The target is a DUF1330 domain-containing protein from Comamonadaceae.

Target sequence: MTAYAVGLLNDLKVGPDIVRYLEHIDASLTPYGGAFLVHGTRPQMKEGVFTGDCIIISFPTMKLAQDWYDSEDYAALIPLRAANAQSTIFLLEGVESGYRAASLLDKLKMT

Starting minibinder sequence: MRRRRALPYPLYTFRLNDGSVLRVAQVLSEDTGRWIVYFSLYVRRDGRLRPYQDFVEEAKEPLSEEEIIERLRKKTGRPRLTAVEVRVRRRR

In silico complex, binder last:
């Protein structure tokens, strides 16, 4: 099942530390099959308030996403980002092919 | 003769006396010339480690193991936290 790493970054300050982070993050992802889906684009807001950046990275499995985040190569980069943005980072598991929103109704159904 | 620059990039993983896990990464900031120290604390709930708290500190020099634990105690308000195991890795 495809998994995703999502980063919500507020008050990002771009300087040498963020440049260094960007120069090394691709290499940290490659062993785990990580691929950017969203990077460097501004959300087009429709409802609510969010003024930061949203980053989405896909992985072939949740295990690979977890191993990437916990890897020594990525762990060494985290301080460069964390000191220069208010970060919220989380991992999500995707859905199977052919998933329909109505299938969630089955989880809500009680006997 | 090739010379390799060593980066003092200590990566610590502490197992604490309450079963929680602390990861610490330290890097020299090119923006400030000071060390960035990132703390990531995980607590055990329902037999699994879950993120509990993370924070950033600065220092003139990389923190020692003892200094790391002292800062964790102050930040969390938990003065009896101690490391029962430490793993240290330095990037090359």
């Amino acid at each position: 099942m495809t998994a995703y790493a999502v980063g919500l970054l507020n008050d990002l300050k771009v300087g040498p530390d963020i440049v260094r982070y960007l120069e090394h993050i691709d290499a940290s992802l490659t062993p785990y099959g990580g691929a950017f889906l969203v990077h460097g684009t501004r959300p087009q807001m429709k409802e609510g308030v969010f003024t930061g950046d949203c980053i989405i990275i896909s992985f072939p499995t949740m295990k690979l996403a977890q191993d990437w985040y916990d890897s020594e190569d990525y762990a060494a980069l985290i301080p460069l980002r964390a000191a220069n943005a208010q970060s919220t980072i989380f991992l999500l598991e995707g859905v199977e092919s052919g998933y329909r929103a109505a299938s969630l109704l089955d989880k809500l159904k009680m006997t | 003769m090739r010379r390799r620059r060593a980066l003092p990039y200590p990566l610590y993983t502490f197992r604490l006396n309450d079963g929680s896990v602390l990861r610490v990464a330290q890097v020299l900031s090119e923006d400030t010339g000071r060390w960035i120290v990132y703390f990531s604390l995980y607590v055990r709930r329902d037999g699994r480690l879950r993120p509990y708290q993370d924070f950033v500190e600065e220092a003139k020099e990389p923190l020692s193991e003892e200094e790391i634990i002292e800062r964790l105690r102050k930040k969390t308000g938990r003065p009896r936290l101690t490391a029962v195991e430490v793993r240290v890795r330095r990037r090359r």

All structures here, and all judgments of whether a change strengthens, weakens or maintains binding, are computed rather than measured.

## Candidate 1

How does the starting binder, the first template, respond to L11M, L28F and Y38E, in strands 1, 2 and 3?

The modelled interface deteriorates sharply, and no reliable binding pose emerges. In the template, binder Y38 rests against target I78, P79 and A82, L11 meets target A75, and L28 only grazes target D17. Trading an aromatic ring for a charge beside a nonpolar patch is a plausible cause, although the three replacements are not separated.

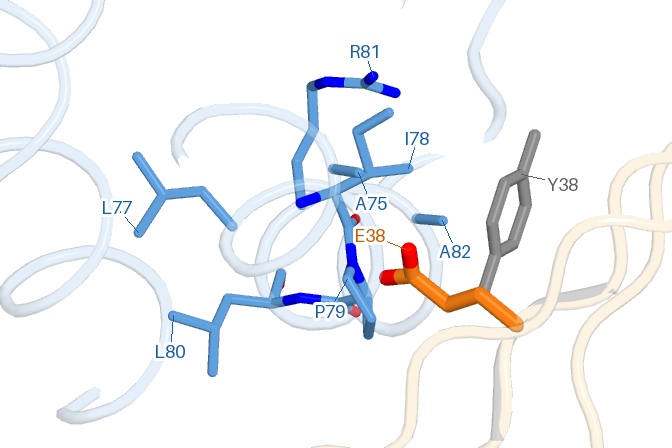
Y38E overlaid on the template's pose near target I78, P79 and A82, with the old side chain gray, the new one orange and target residues blue. Here and below, any dashes link polar atoms that lie close in one sampled model; the text goes by what most predictions agree on, which may be fewer bonds.

## Candidate 2

What follows from L11V, V27T and I36L, in the same three strands?

The predicted effect is positive, and this becomes the template. Binder T27 keeps valine's contacts with target P79 and L80 and adds a hydrogen bond to the backbone of A76, as its similar shape and extra hydroxyl allow. Binder L36 reaches target L80 as well as P79 and A83, while V11 still touches target A75. Elsewhere, binder A25 and R90 gain contacts and D31 loses one. The new bond and fuller packing may both contribute.

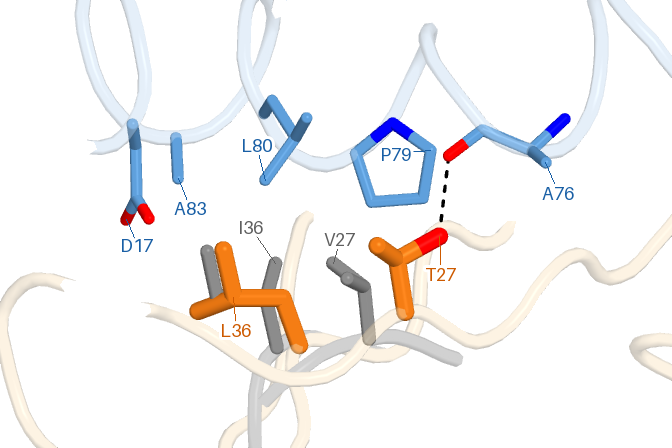
I36L and V27T with target A76, P79, L80 and A83.

## Candidate 3

How do the strand replacements V11L and T27V fare alongside E30D in a loop?

This candidate badly underperforms in silico and cannot be placed confidently on the target. Valine lacks the hydroxyl with which binder T27 can bond to target A76, and aspartate shortens the side chain that forms a salt bridge with target R20. Since L11 and V27 both occur in the starting binder, suspicion falls on E30D or on the combination.

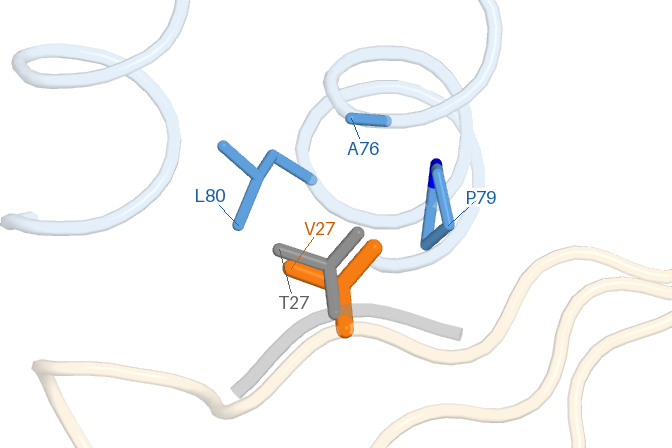
T27V overlaid on the template's pose, beside target A76, P79 and L80.

## Candidate 4

What happens with E30L in that loop, L36N in strand 3 and V56I in strand 4?

The predicted effect is strongly negative, leaving no trustworthy pose. Asparagine puts a polar amide where binder L36 covers the nonpolar target residues P79, L80 and A83. E30L removes the charge paired with target R20, and V56I adds bulk beside target A82 and A83. Any of these could contribute.

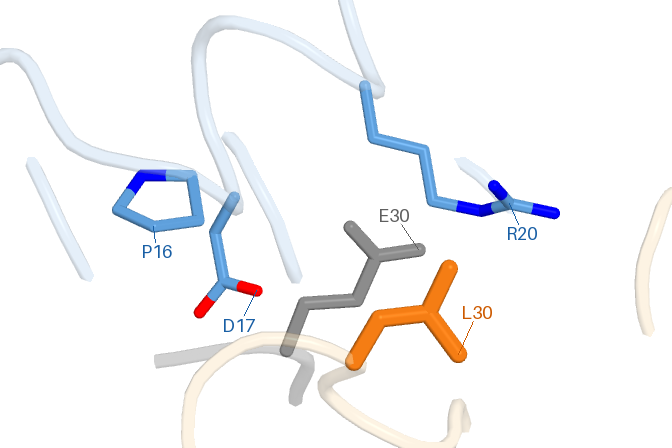
E30L superimposed on the template's pose, near target P16, D17 and R20.

## Candidate 5

What is the effect of Y9F in strand 1, A25S in strand 2 and R92E at the binder's C-terminus?

The modelled interface holds about level, so the template stays. Binder S25 hydrogen-bonds to the backbone of target A75 but gives up alanine's contact with P79, possibly an even trade. The backbone of binder L28 also gains a bond to target R20. Neither Y9 nor F9 engages the target steadily in this comparison, and R92 has only a glancing contact with target E72 to lose.

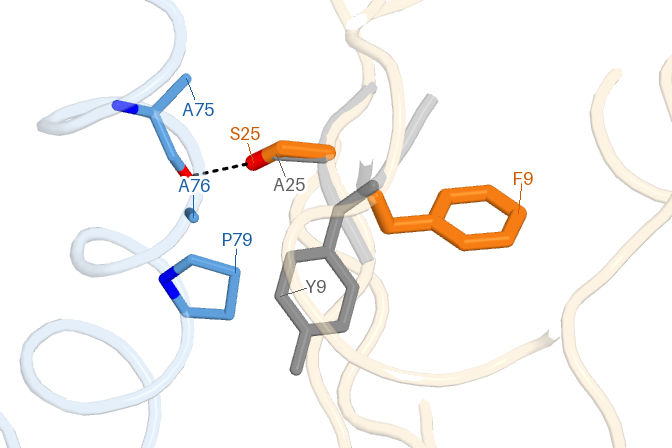
A25S and Y9F with target A75, A76 and P79.

## Candidate 6

Where do R23K, Y38F and R91A, in strands 2, 3 and 5, leave the design?

The modelled interface deteriorates severely, with no dependable pose. In the template, binder R23 and R91 form salt bridges with target D70 and D73, respectively. Lysine keeps the charge with a different reach, whereas alanine removes it. Phenylalanine retains the ring that lies against target I78, P79 and A82 but drops the hydroxyl. Which loss matters is unresolved.

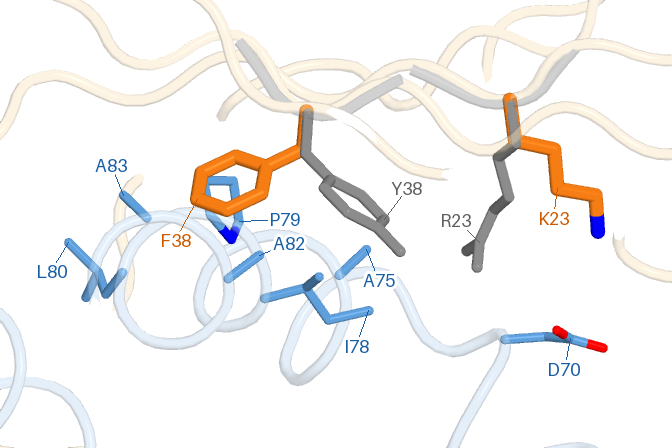
Y38F and R23K overlaid on the template's pose, with target D70, I78, P79 and A82.

## Candidate 7

What comes of A6P in the binder's N-terminal loop and P10V in strand 1?

The pair outperforms the template in silico and is carried forward. Unlike alanine, binder P6 makes a backbone hydrogen bond to target R20. Binder R4 now lies against target H24 and the R5 backbone bonds to it, although R5 also nears the like charge of target R20. Binder A25 loses its contact with target A75, and R90 and R91 lose backbone bonds to target E72.

Position 10 has no steady contact before or after. Proline restricts the backbone, so relocating it may settle the loop against the target, but neither replacement can be credited alone.

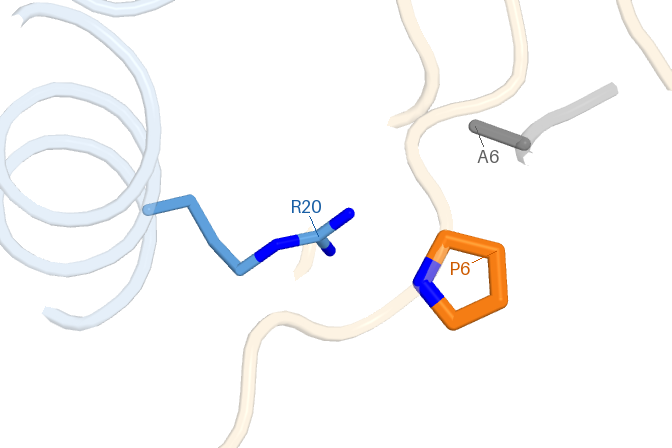
A6P beside target R20, with the earlier binder laid onto the new pose.

## Candidate 8

How does the new template take A25G in strand 2 and E30S in the following loop?

The predicted effect is roughly neutral, and neither is kept. Binder G25 only brushes target A75 and P79, where alanine sits against P79. Binder S30 exchanges the salt bridge with target R20 for a hydrogen bond, keeps the backbone bond to target D17 and touches P16. A negative charge at position 30 therefore seems dispensable.

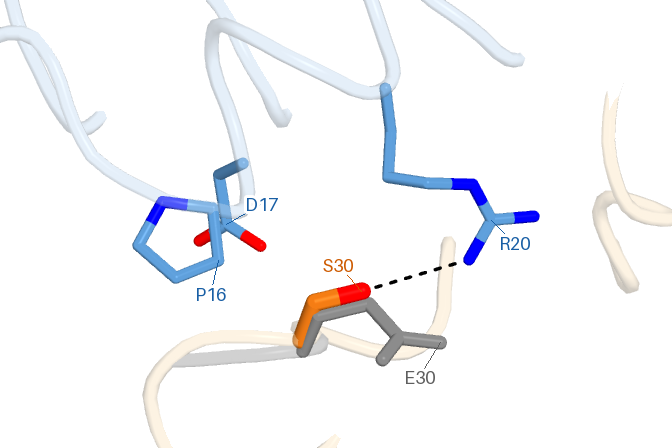
E30S with target P16, D17 and R20.

## Candidate 9

What results from V11L in strand 1, together with the loop replacements D31E and S64D?

The modelled interface improves, and all three enter the template. The longer binder L11 reaches target E72 in addition to A75. Binder E31 extends its contacts from target P16 and D17 to G15, though it remains near the negative charge of D17. Position 64 has no steady contact either way, and binder R23 loses contacts with target Y69 and D70. Extra reach at 11 or 31 may explain the gain.

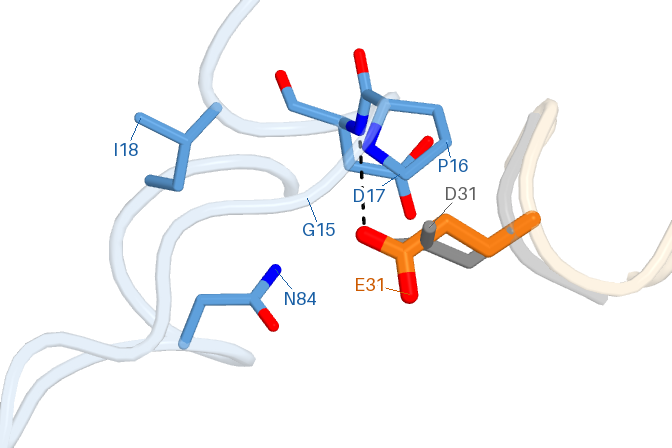
D31E with target G15, P16, D17, I18 and N84.

## Candidate 10

What do F14I, R48E and R89K, in strands 1, 4 and 5, do?

The candidate performs on a par with the template in silico and is set aside. Binder K89 preserves arginine's packing and salt bridge with target E72, suggesting that either long, positive side chain serves. Positions 14 and 48 make no lasting contact with the target in either design.

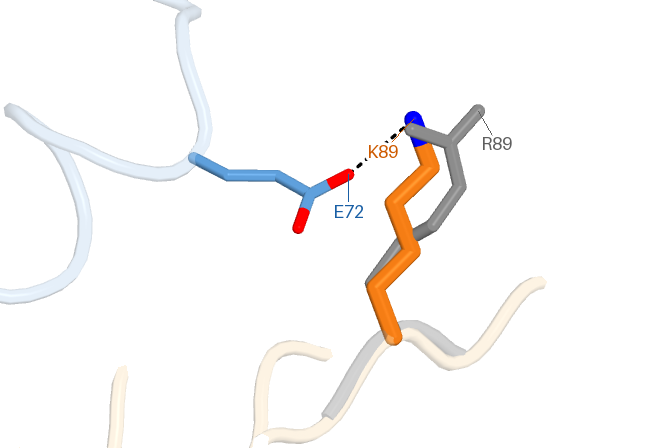
R89K beside target E72.

## Candidate 11

How does R5Q in the N-terminal loop fare with R23A and L36M in strands 2 and 3?

The predicted effect is heavily negative, and no convincing pose is found. Binder R5 bonds to target R20 and H24 through its backbone, which glutamine could also do, and R23 only skims the target in this template. Flexible methionine may fit target P79, L80 and A83 less well than branched L36, but the contacts do not clearly explain so large a drop.

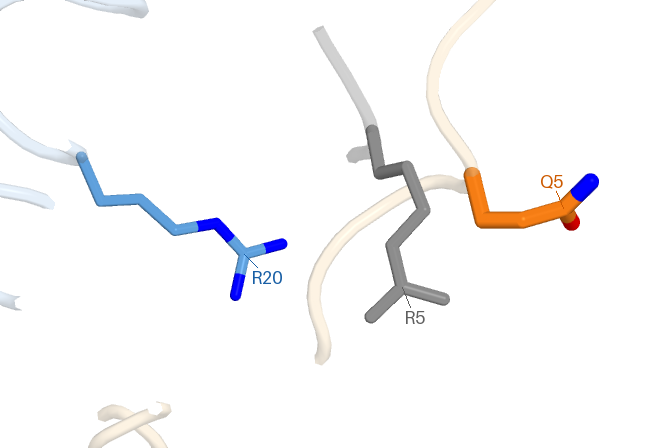
R5Q overlaid on the template's pose, beside target R20.

## Candidate 12

What changes with R4A in the N-terminal loop and S40G in strand 3?

The modelled interface is about as good as before, and the template stands. Binder A4 touches target H24, as arginine does, and also meets E23, while binder P6 loses its backbone bond to target R20. Position 40 has no steady target contact with either residue.

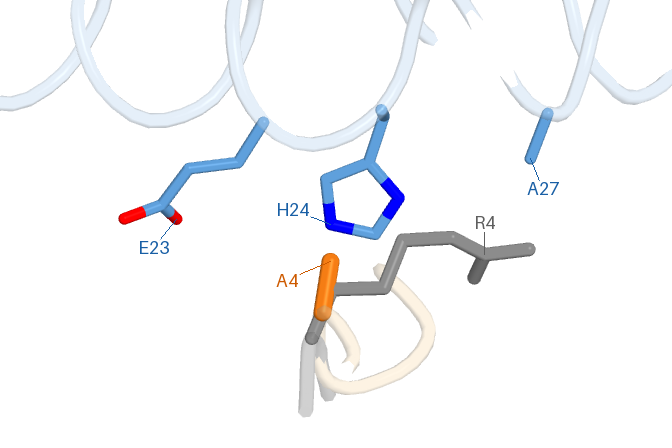
R4A with target E23, H24 and A27.

## Candidate 13

What is the outcome of pairing the loop replacement E31T with L36R in strand 3?

In silico, the pair underperforms by a wide margin, and its placement is uncertain. Threonine is shorter than binder E31, which spans target G15, P16 and D17. Arginine brings bulk and charge to the nonpolar target patch of P79, L80 and A83. Each candidate that replaces L36 fares much worse, which points to a need for close hydrophobic packing, though other replacements always come along.

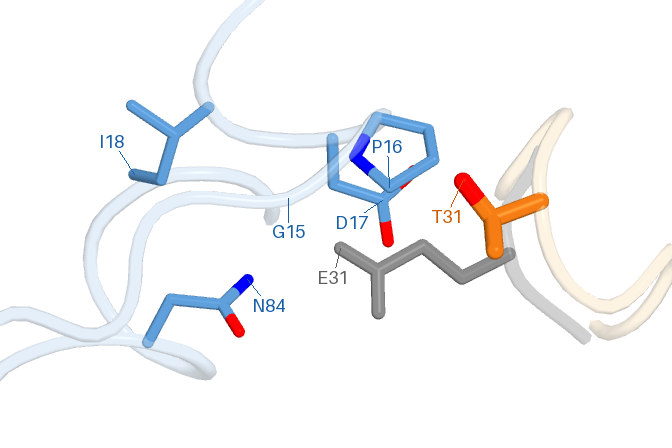
E31T superimposed on the template's pose, near target G15, P16 and D17.

## Candidate 14

How does the loop replacement R4A do when combined with R48E in strand 4?

The predicted effect is negligible, so nothing is carried forward. Binder A4 maintains the contact with target H24, and position 48 still has no steady partner on the target. Binder R5 and P6 both lose their backbone bonds to target R20, suggesting that these bonds are not essential.

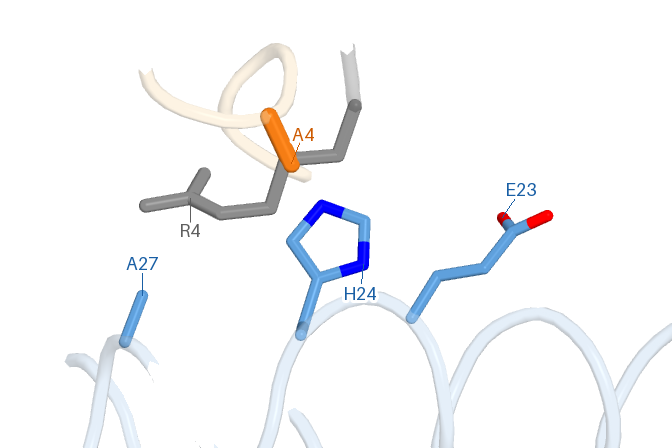
R4A near target E23, H24 and A27.

## Candidate 15

What if R4A comes with F14I in strand 1 and F55W in strand 4?

This candidate roughly matches the template in silico and does not displace it. Binder A4 lies against target E23 as well as H24, and R5 is no longer close to the like charge of target R20. Positions 14 and 55 have no steady target contact before or after, which may be why their changes in size are tolerated.

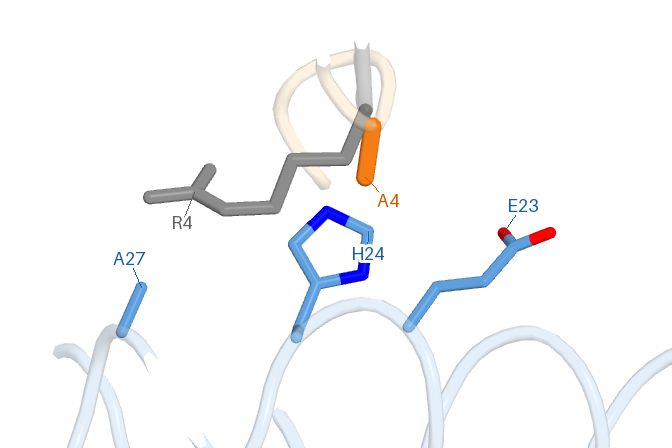
R4A alongside target E23, H24 and A27.

## Candidate 16

How does R4A fare with R45E in strand 3 and R89K in strand 5?

The modelled interface neither improves nor deteriorates appreciably, and the template is retained. Here binder A4 loses arginine's contact with target H24, apparently at little cost. Binder K89 again keeps the salt bridge with target E72, and neither residue at position 45 engages the target steadily.

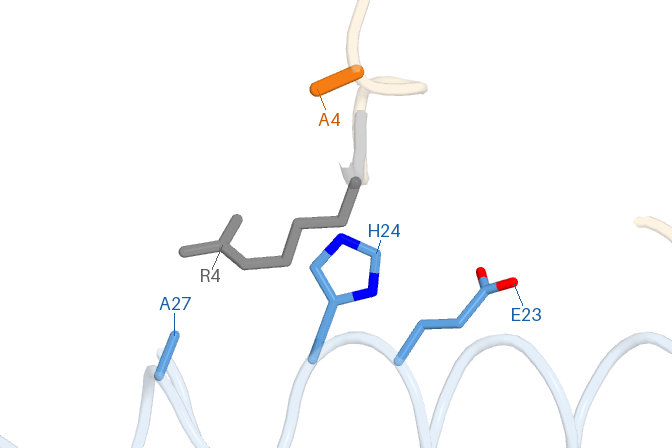
R4A shown with target E23, H24 and A27.

## What the predictions favor

The best design is candidate 9, which far outperforms the starting binder in silico. It carries A6P, P10V, V27T, D31E, I36L and S64D, with position 11 back at leucine.

Final sequence: MRRRRPLPYVLYTFRLNDGSVLRVAQTLSEETGRWLVYFSLYVRRDGRLRPYQDFVEEAKEPLDEEEIIERLRKKTGRPRLTAVEVRVRRRR

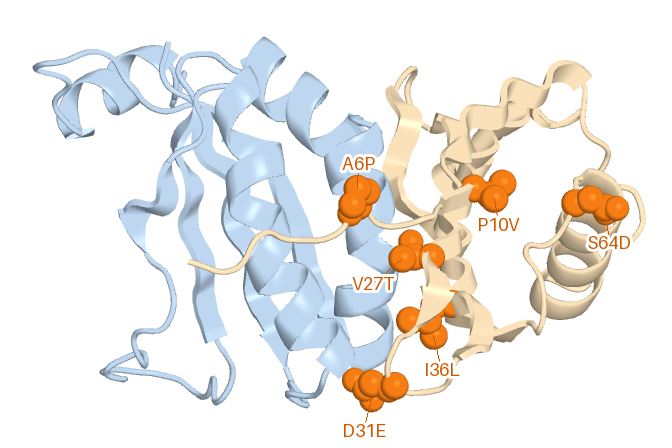
The final complex, with the target pale blue, the binder pale orange and side chains that differ from the start as orange spheres.

The predictions favor a binder that covers the target's largely nonpolar helical stretch from A75 to A83. The preferred binder residues are leucine at 11 and 36, tyrosine at 38, valine at 56 and threonine at 27, which combines packing with a hydrogen bond to the target backbone. These preferences are inferred from grouped replacements.

Around that patch, the models favor arginine or lysine at binder position 89 for target E72, glutamate or serine at 30 for target R20, and glutamate at 31 along target G15 to D17. Proline at 6 with valine at 10 accompanies a loop that lays binder L7 against target R20, H24, L77 and L80, while position 4 accepts arginine or alanine.

The predictions argue most consistently against replacing binder L36 with a polar, charged or more flexible side chain. Glutamate or phenylalanine at 38, aspartate or leucine at 30, and replacements of R23 or R91 also call for caution, since they appear only in combinations with much poorer predicted binding.